Mutating a minibinder against NusG

The target is the transcription termination/antitermination protein NusG from Novosphingobium.

Target sequence: MSVSCNTGSSRRDFGAWYVAVTQPRRESMAIENLRRQNFPTFFPRVPQGAARSRSVALAPLFPGYVFVSFCRETHRWQSINGTVGVRTLLGRESRGPARVPRATMDALFSRCPQGVWDSAVGTLQRGDPVKVVSGPLAGASARFDEFLPRERVRILLQCLGGEVEASCSVASIEEML

Starting binder sequence: MSNIFEEFFLLQSKIADGEKLSKKDEKELKKIDKEIRKQYPGAYNEVFKELFNPFKKYYEENQ

Modelled complex:
């Protein structure tokens, strides 16, 4: 019987990911304390969709849940349950910690390359030409600047003598060639 | 009542472990999908569509 785990510290993870349930609003504290124990963590955040608040830049994709990586056979993963900020490691009684499918983690990493969801993965870069196709600015040509919370984007409208910042819904723009 | 994400990740773990989903599990998955669509519309739903792919693959393989 062979046990295969990633052993390189230069890699993103140890080959398997699990879910730590945090204390309410203690995700940052949990992440810090897990990292001090050399557990890689991942905490994806996204702009909130139809949320009404415009003051929140990002929100957790999974409030109260932090992904944590360890090798179940060789690491002291039980210490996670005693970590400040962590309520418990998610698990099933007879199965131990609940493993996240690799495909799920790959999708999250692909969509959140810096830990933040990117609706135009690999297609929109700062400065890319876009066209506003709906809303009050429809018909305008602009350059993409960055994603904002609540499924919005900052764009740079081309004006006489310069560029003017504006924001609109991600759904209101299309990439130009 | 359990948080929908806790139940979602527990079902995900069954897929990771190669277990079959029961009828109760399938009912729960449908409930989770509906609740997510209700609470998190728009681009948030696009992220969750990709997170449901392991279940879609499971159903394709177990027809």
């Amino acid at each position: 019987m062979s046990v295969s785990c990633n052993t390189g510290s230069s890699r993103r993870d140890f080959g398997a990911w699990y879910v730590a349930v945090t204390q309410p609003r203690r995700e940052s504290m949990a992440i810090e304390n897990l990292r001090r124990q050399n557990f890689p963590t991942f905490f994806p955040r996204v702009p909130q969709g139809a949320a009404r608040s415009r003051s929140v830049a990002l929100a957790p994709l999974f409030p109260g849940y932090v992904f944590v990586s360890f090798c179940r056979e060789t690491h002291r993963w039980q210490s996670i349950n005693g970590t400040v900020g962590v309520r418990t490691l998610l698990g099933r009684e007879s199965r131990g910690p609940a493993r996240v499918p690799r495909a799920t983690m790959d999708a999250l990493f692909s969509r959140c390359p810096q830990g933040v969801w990117d609706s135009a993965v690999g297609t929109l870069q700062r400065g890319d030409p876009v066209k506003v196709v709906s809303g009050p600015l429809a018909g305008a040509s602009a350059r993409f600047d960055e994603f904002l919370p609540r499924e919005r984007v900052r764009i740079l409208l081309q004006c006489l003598g310069g560029e003017v910042e504006a924001s609109c819904s991600v759904a209101s723009i299309e990439e130009m060639l | 009542m359990s948080n929908i994400f806790e139940e979602f990740f527990l079902l995900q773990s069954k897929i990771a472990d190669g277990e079959k989903l029961s009828k109760k599990d399938e009912k729960e998955l449908k409930k989770i999908d509906k609740e997510i669509r209700k609470q998190y519309p728009g681009a948030y739903n696009e992220v969750f569509k990709e997170l449901f792919n392991p279940f879609k693959k499971y159903y394709e393989e177990n027809q």

All structures and changes in binding described here are computed by a model rather than measured.

Q: In the starting design, our first incumbent, helix 3 carries Gly42, which has no lasting target contact, and Tyr44, which rests against target Val46 and Leu61. How does mutating Gly42 to His and Tyr44 to Phe alter recognition of the target?

A: Predicted recognition is essentially unchanged, so the incumbent stays. His42 finds no steady partner, while Phe44 keeps target Val46 and trades Leu61 for Trp117. The tyrosine hydroxyl appears dispensable in this pairing.

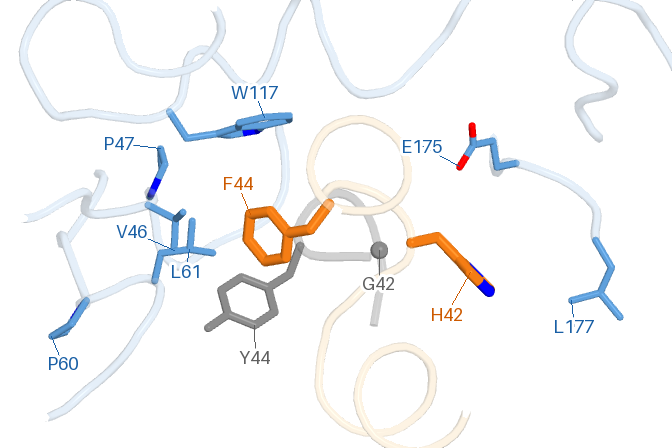
Gly42 to His and Tyr44 to Phe, with old side chains in gray, new ones in orange and target residues, including Val46, Leu61 and Trp117, in blue. Dashes in these pictures mark polar contacts in a single prediction; the text goes by what most predictions agree on, which may be fewer bonds.

Q: Binder Ala16, in helix 1, touches target Arg99 and Pro101 and has a backbone hydrogen bond with the arginine. Would Ala16 to Asp be worth keeping?

A: Not especially; predicted binding barely changes. Asp16 forms a salt bridge with Arg99 and still touches Pro101, but the backbone hydrogen bond goes. The gain may simply offset the loss.

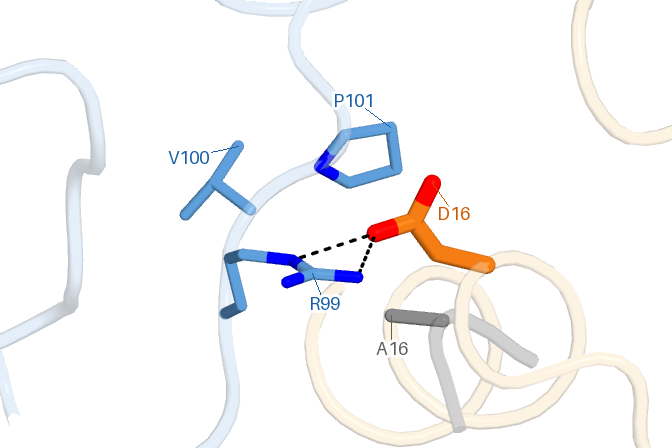
Ala16 to Asp beside target Arg99, Val100 and Pro101.

Q: Binder Val47, in helix 3, lies against target Leu61 and Trp117. Would the Val47 to Thr variant bind better or worse than the incumbent?

A: Neither; it is predicted to bind about the same. Threonine, similar in shape but polar, loses Leu61 while touching and hydrogen bonding to Trp117, which plausibly compensates.

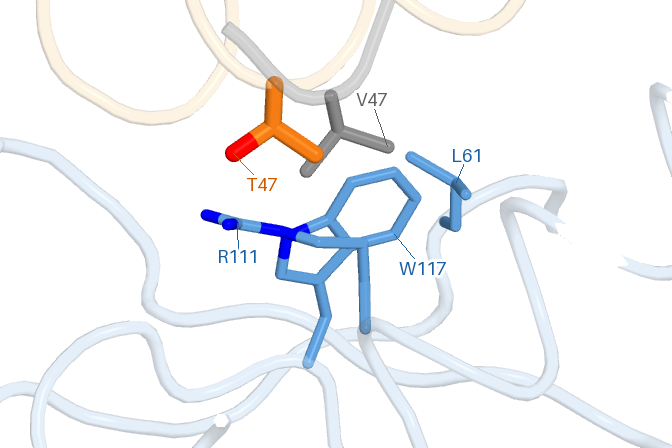
Val47 to Thr with target Leu61, Arg111 and Trp117.

Q: Binder Asn3, early in helix 1, contacts target Tyr65. Does Asn3 to Arg damage binding?

A: It doesn't; modelled binding is stable. The arginine only grazes Tyr65, suggesting that close contact from this position matters little.

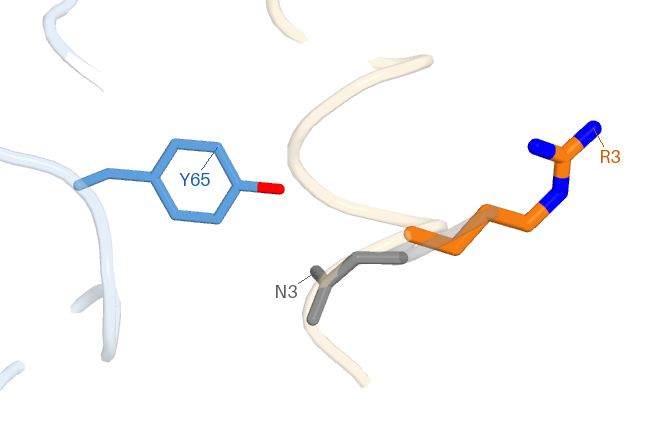
Asn3 to Arg near target Tyr65.

Q: Binder Glu19, in a loop, forms salt bridges with target Arg92 and Arg95, while binder Glu46, in helix 3, has no steady partner. How do Glu19 to Asp and Glu46 to Asp alter recognition?

A: Computed recognition stays much the same. Asp19 keeps both salt bridges and Asp46 just reaches target Arg111, although binder Asp17 loses its bridge to Arg95. Preserving the negative charges probably makes the shorter side chains tolerable.

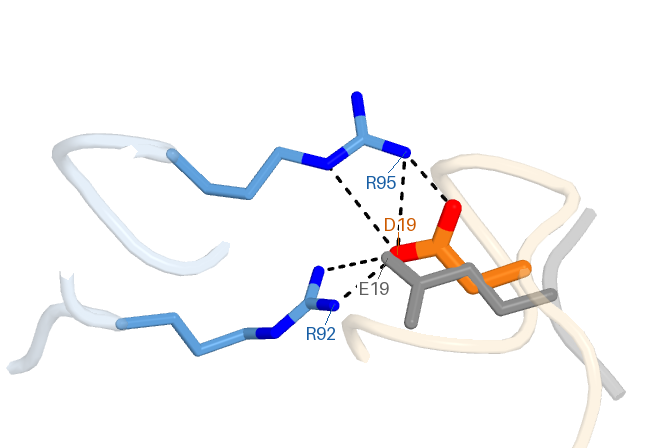
Glu19 to Asp with target Arg92 and Arg95.

Q: Binder Phe9, in helix 1, sits against a hydrophobic patch formed by target Val19, Phe62 and Phe67. If Phe9 to Trp were adopted, would it be worth keeping?

A: Not especially; expected binding hardly moves. The larger ring keeps those partners and adds target Tyr65 and Thr104. The patch seems to have room for a bigger aromatic group without rewarding it.

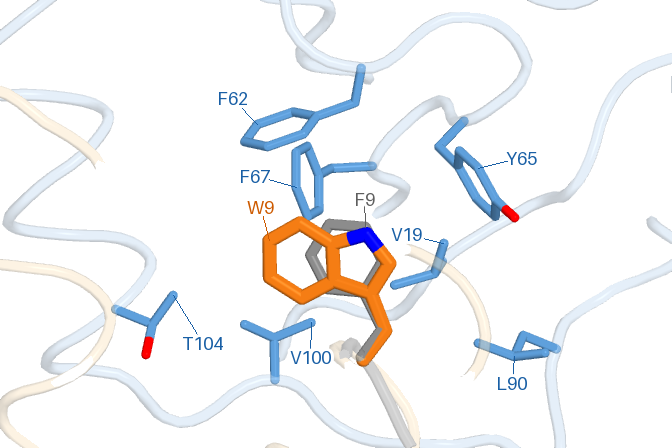
Phe9 to Trp among target residues including Val19, Phe62, Tyr65 and Phe67.

Q: Binder Glu6, in helix 1, leans on target Tyr65 and Leu90. Would Glu6 to Pro bind better or worse than the incumbent?

A: Neither; the prediction is about level. Pro6 retains Tyr65 but loses Leu90, and binder Ser13 loses its hydrogen bond to target Arg92. Proline often disrupts helices, but may be tolerated this near the start of one.

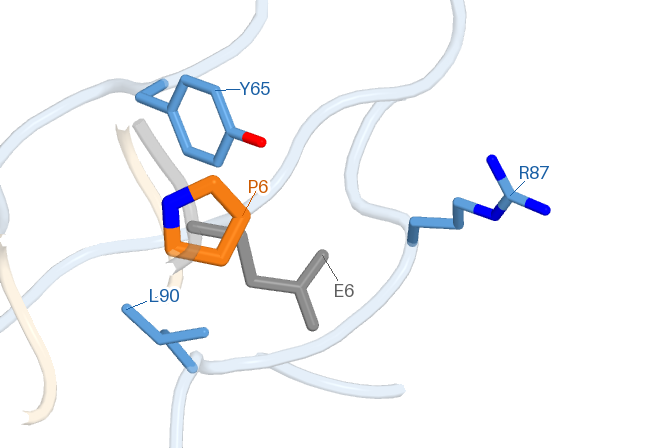
Glu6 to Pro beside target Tyr65, Arg87 and Leu90.

Q: Binder Tyr44 contacts target Val46 and Leu61. Does Tyr44 to Trp harm binding?

A: It doesn't; predicted binding holds steady, and the starting design remains the incumbent. Trp44 touches only Val46. Together with the first step, this suggests that the choice of aromatic ring here is not critical.

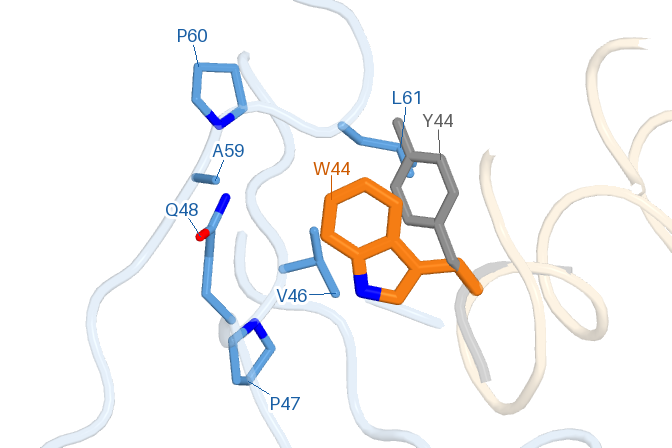
Tyr44 to Trp near target residues including Val46, Pro60 and Leu61.

Q: Binder Glu6 touches target Tyr65 and Leu90, and binder Gly42 has no regular contact. How do Glu6 to Gln and Gly42 to Leu alter recognition?

A: Predicted recognition improves, and this double mutant becomes the incumbent. Gln6 keeps both contacts and adds a backbone hydrogen bond with Tyr65, while Leu42 brushes target Ser119 and Glu151. Binder Glu46 gains a backbone hydrogen bond with target Arg111, and binder Tyr44 loses its contacts. A neutral residue may suit the largely nonpolar surface by position 6, and leucine favors a helix more than glycine does, but neither mutation can be credited alone.

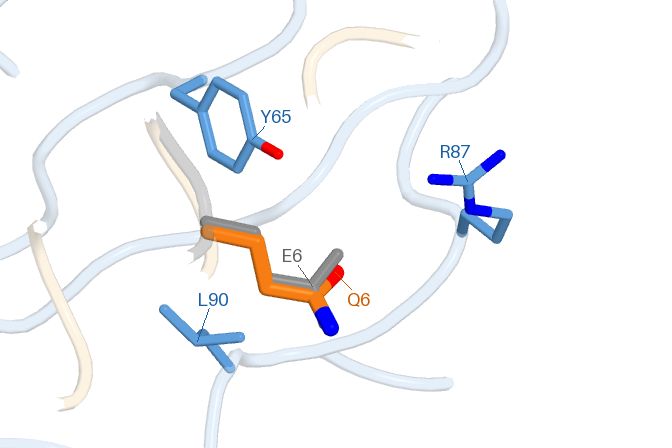
Glu6 to Gln with target Tyr65, Arg87 and Leu90.

Q: In this incumbent, binder Ala16 still meets target Arg99 and Pro101, with its backbone hydrogen bond intact. Would Ala16 to Asp be worth keeping here?

A: No, predicted binding declines sharply. Asp16 again swaps the hydrogen bond for a salt bridge to Arg99, and binder Ser13 loses its hydrogen bond to target Arg92. Both changes also occur in the second step, so they do not explain the different result. A mutation tolerated in one design can be costly in a close relative.

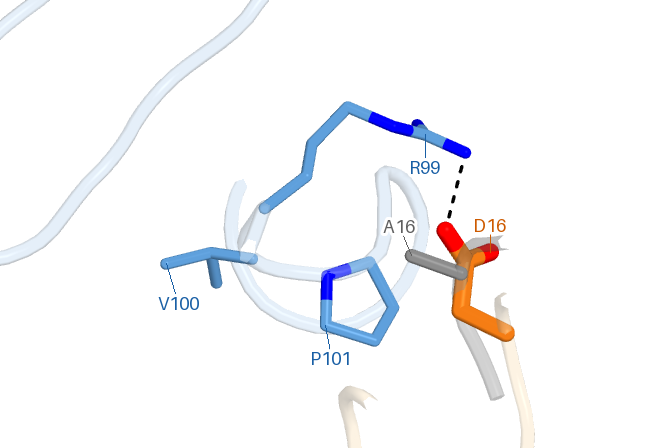
Ala16 to Asp next to target Arg99, Val100 and Pro101.

Q: Binder Lys14, in helix 1, makes only glancing contact with target Arg92. Would Lys14 to Ala bind better or worse than the incumbent?

A: Worse, according to the model. Ala14 still grazes Arg92, but binder Leu10 and Ser13 lose their hold on that arginine, and Ser13 bonds to the backbone of target Arg99 instead. The lysine may help indirectly, by keeping its neighbors arranged around Arg92.

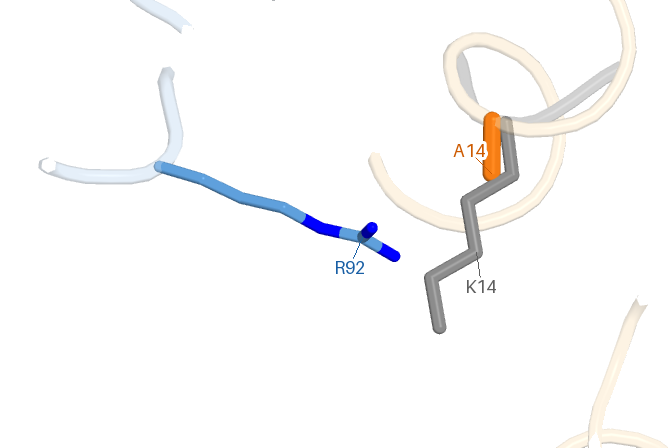
Lys14 to Ala near target Arg92, with the old binder superimposed on the new pose.

Q: Take the same binder lysine, with its light touch on target Arg92. Does Lys14 to Gln damage binding?

A: It does; computed binding suffers badly. Gln14 has no stable contact, and Arg92 loses its hydrogen bond with binder Ser13 and its salt bridges with binder Asp17 and Glu19. Those bridges survive with alanine, which may be why glutamine costs more.

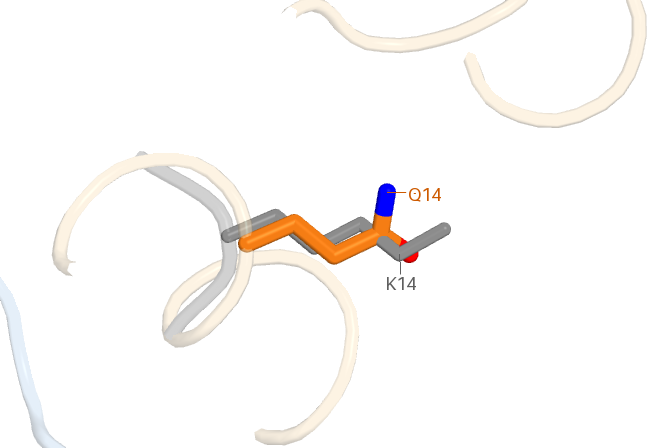
Lys14 to Gln, with the old binder laid onto the new pose and no target residue near enough to draw.

Q: Binder Pro54, in helix 3, skims target Ala103 and Thr104. How does Pro54 to Leu alter recognition?

A: Predicted recognition worsens. The binder shifts on the target, Leu54 settles against target Arg111, and binder Glu46 loses its backbone hydrogen bond with that residue. Proline may give the helix a local shape that suits this surface.

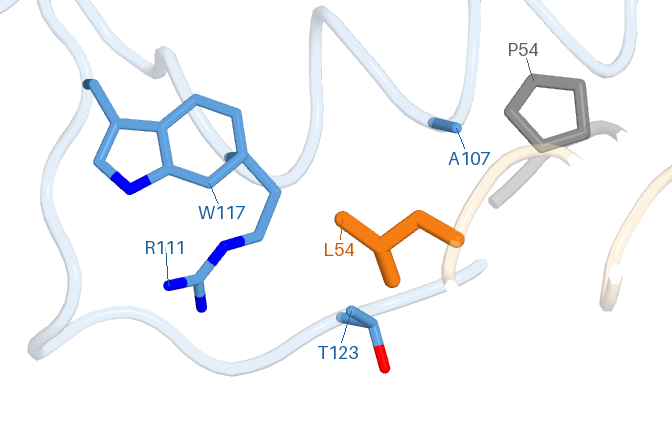
Pro54 to Leu near target Ala107, Arg111 and Trp117, with the old binder overlaid on the new pose.

Q: Binder Phe9 now nestles among target Val19, Phe62, Tyr65, Phe67 and Leu90. Would Phe9 to Arg be worth adopting?

A: No, expected binding falls steeply. The model cannot place this variant with confidence, so its contacts are unknown. The likely problem is putting a charge into a hydrophobic patch that accepts phenylalanine or tryptophan.

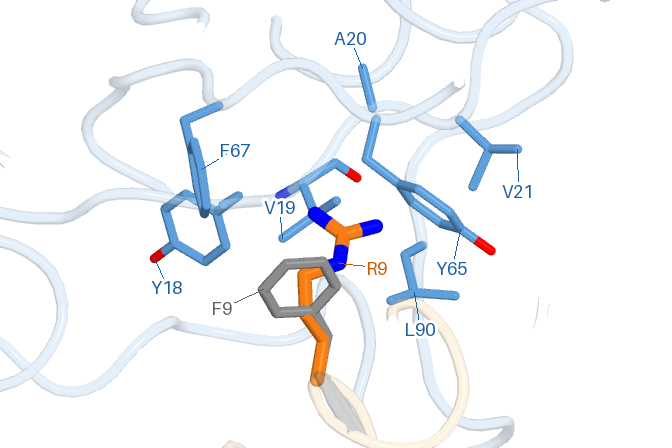
Phe9 to Arg, laid onto the earlier design's pose, near target residues including Val19, Tyr65 and Phe67.

Q: Binder Asn3 lightly touches target Tyr65, as binder Lys14 does target Arg92. Would a variant with Asn3 to Asp and Lys14 to Gln bind better or worse than the incumbent?

A: It is predicted to bind worse. Asp3 still brushes Tyr65, and Gln14 grazes target Arg92 and Arg95. As with Lys14 to Gln alone, Arg92 loses its links to binder Ser13, Asp17 and Glu19. The decline is smaller this time, so Asp3 may soften it, though its contacts do not show how.

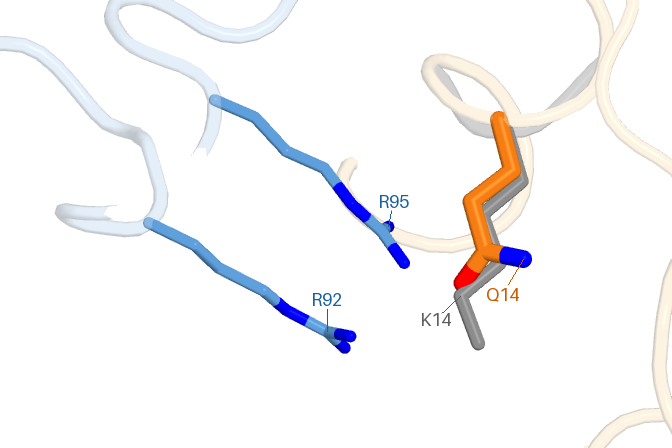
Lys14 to Gln with target Arg92 and Arg95.

Q: Binder Ala43, in helix 3, has no persistent target contact in the incumbent. Does Ala43 to Leu damage binding?

A: It doesn't; predicted binding improves, and Leu43 joins Gln6 and Leu42 in the new incumbent. Leucine reaches target Val46 and Trp117, and binder Glu50 gains contact with target Ala107. The longer side chain probably covers nonpolar surface that alanine leaves open.

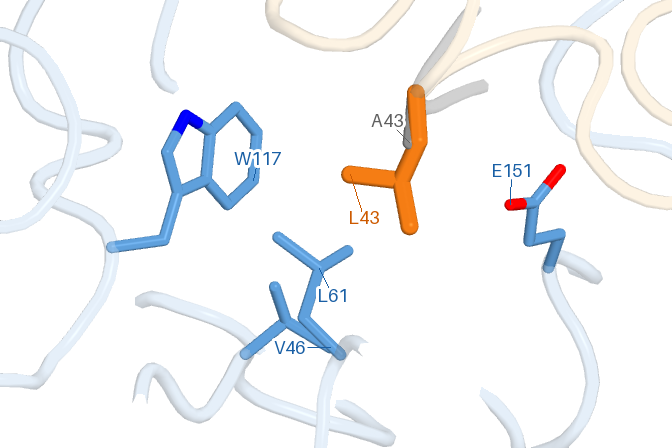
Ala43 to Leu among target Val46, Leu61, Trp117 and Glu151, with the old binder superimposed on the new pose.

Q: Binder Phe9 contacts target Val19, Phe62, Tyr65 and Phe67. Binder Glu46 touches target Trp117 and has a backbone hydrogen bond with target Arg111. How do Phe9 to Tyr and Glu46 to Gln alter recognition?

A: Modelled recognition worsens greatly. Gln46 keeps the same contacts, but Tyr9 loses Tyr65, and binder Gln6 loses its hydrogen bond with that residue. A hydroxyl in the hydrophobic patch is a plausible cause, although the lost charge at position 46 could also be responsible.

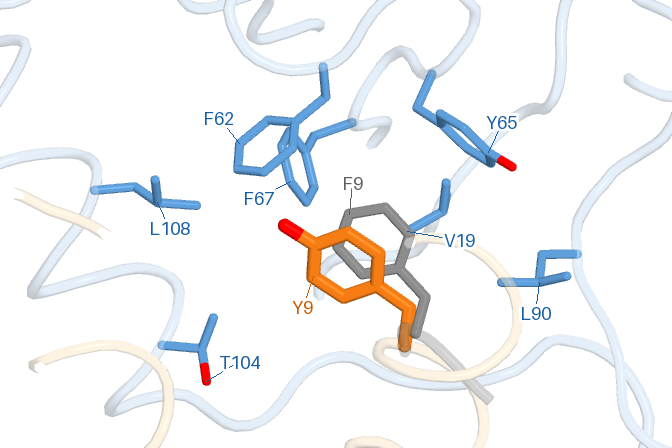
Phe9 to Tyr amid target residues including Val19, Phe62, Tyr65 and Phe67.

Q: Binder Gln6 lies against target Tyr65 and Leu90 and shares a backbone hydrogen bond with the tyrosine. Would Gln6 to Leu be worth keeping?

A: Not especially; predicted binding barely changes, and the incumbent stays. Leu6 no longer rests against Tyr65 but keeps the hydrogen bond and the Leu90 contact, so the glutamine amide appears unnecessary.

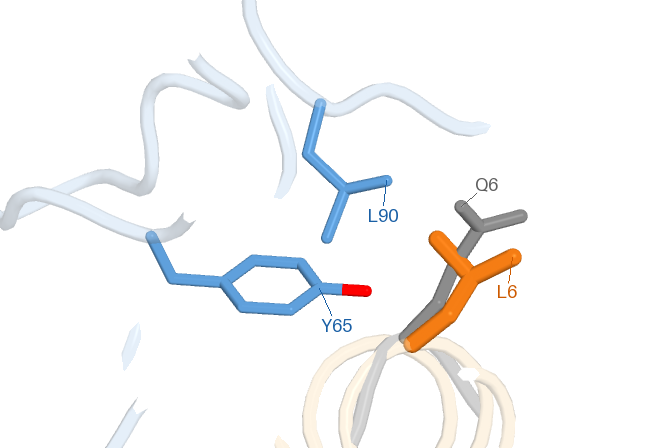
Gln6 to Leu beside target Tyr65 and Leu90.

The best design overall carries Glu6 to Gln, Gly42 to Leu and Ala43 to Leu. It is predicted to bind better than the starting design, and its interface is modelled with confidence.

Final binder sequence: MSNIFQEFFLLQSKIADGEKLSKKDEKELKKIDKEIRKQYPLLYNEVFKELFNPFKKYYEENQ

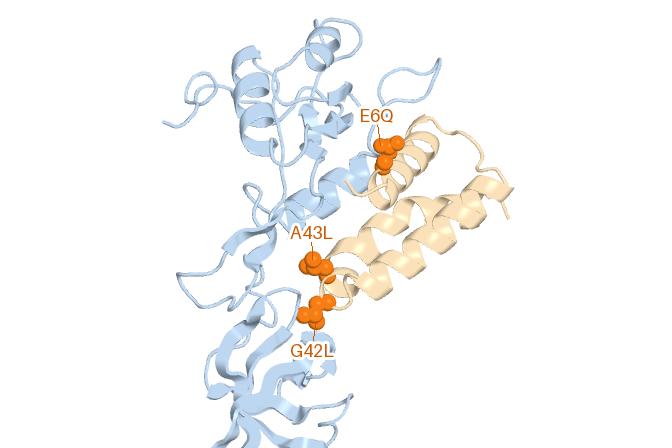
The whole final complex, with the target in pale blue, the binder in pale orange and side chains that differ from the start as orange spheres.

Against this target, the predictions favor hydrophobic contact from both helix 1 and helix 3. Binder position 9 calls for a nonpolar aromatic ring against target Val19, Phe62, Tyr65 and Phe67, with phenylalanine retained and tryptophan tolerated in the starting design. At binder position 43, leucine reaching target Val46 and Trp117 gives the only gain traced to a single mutation. Binder Gln6 and Leu42 help as a pair, and leucine serves about equally at position 6. Binder Phe5, Phe48 and Leu51 add nonpolar contacts, though no step tests them.

The predictions also favor keeping binder Asp17 and Glu19 acidic, facing the target's cluster of Arg92, Arg95 and Arg99, with binder Lys14 left in place nearby. In the binder, they argue against arginine at 9, tyrosine at 9 combined with glutamine at 46, alanine or glutamine at 14, leucine in place of Pro54 and, once Gln6 and Leu42 are present, aspartate at 16.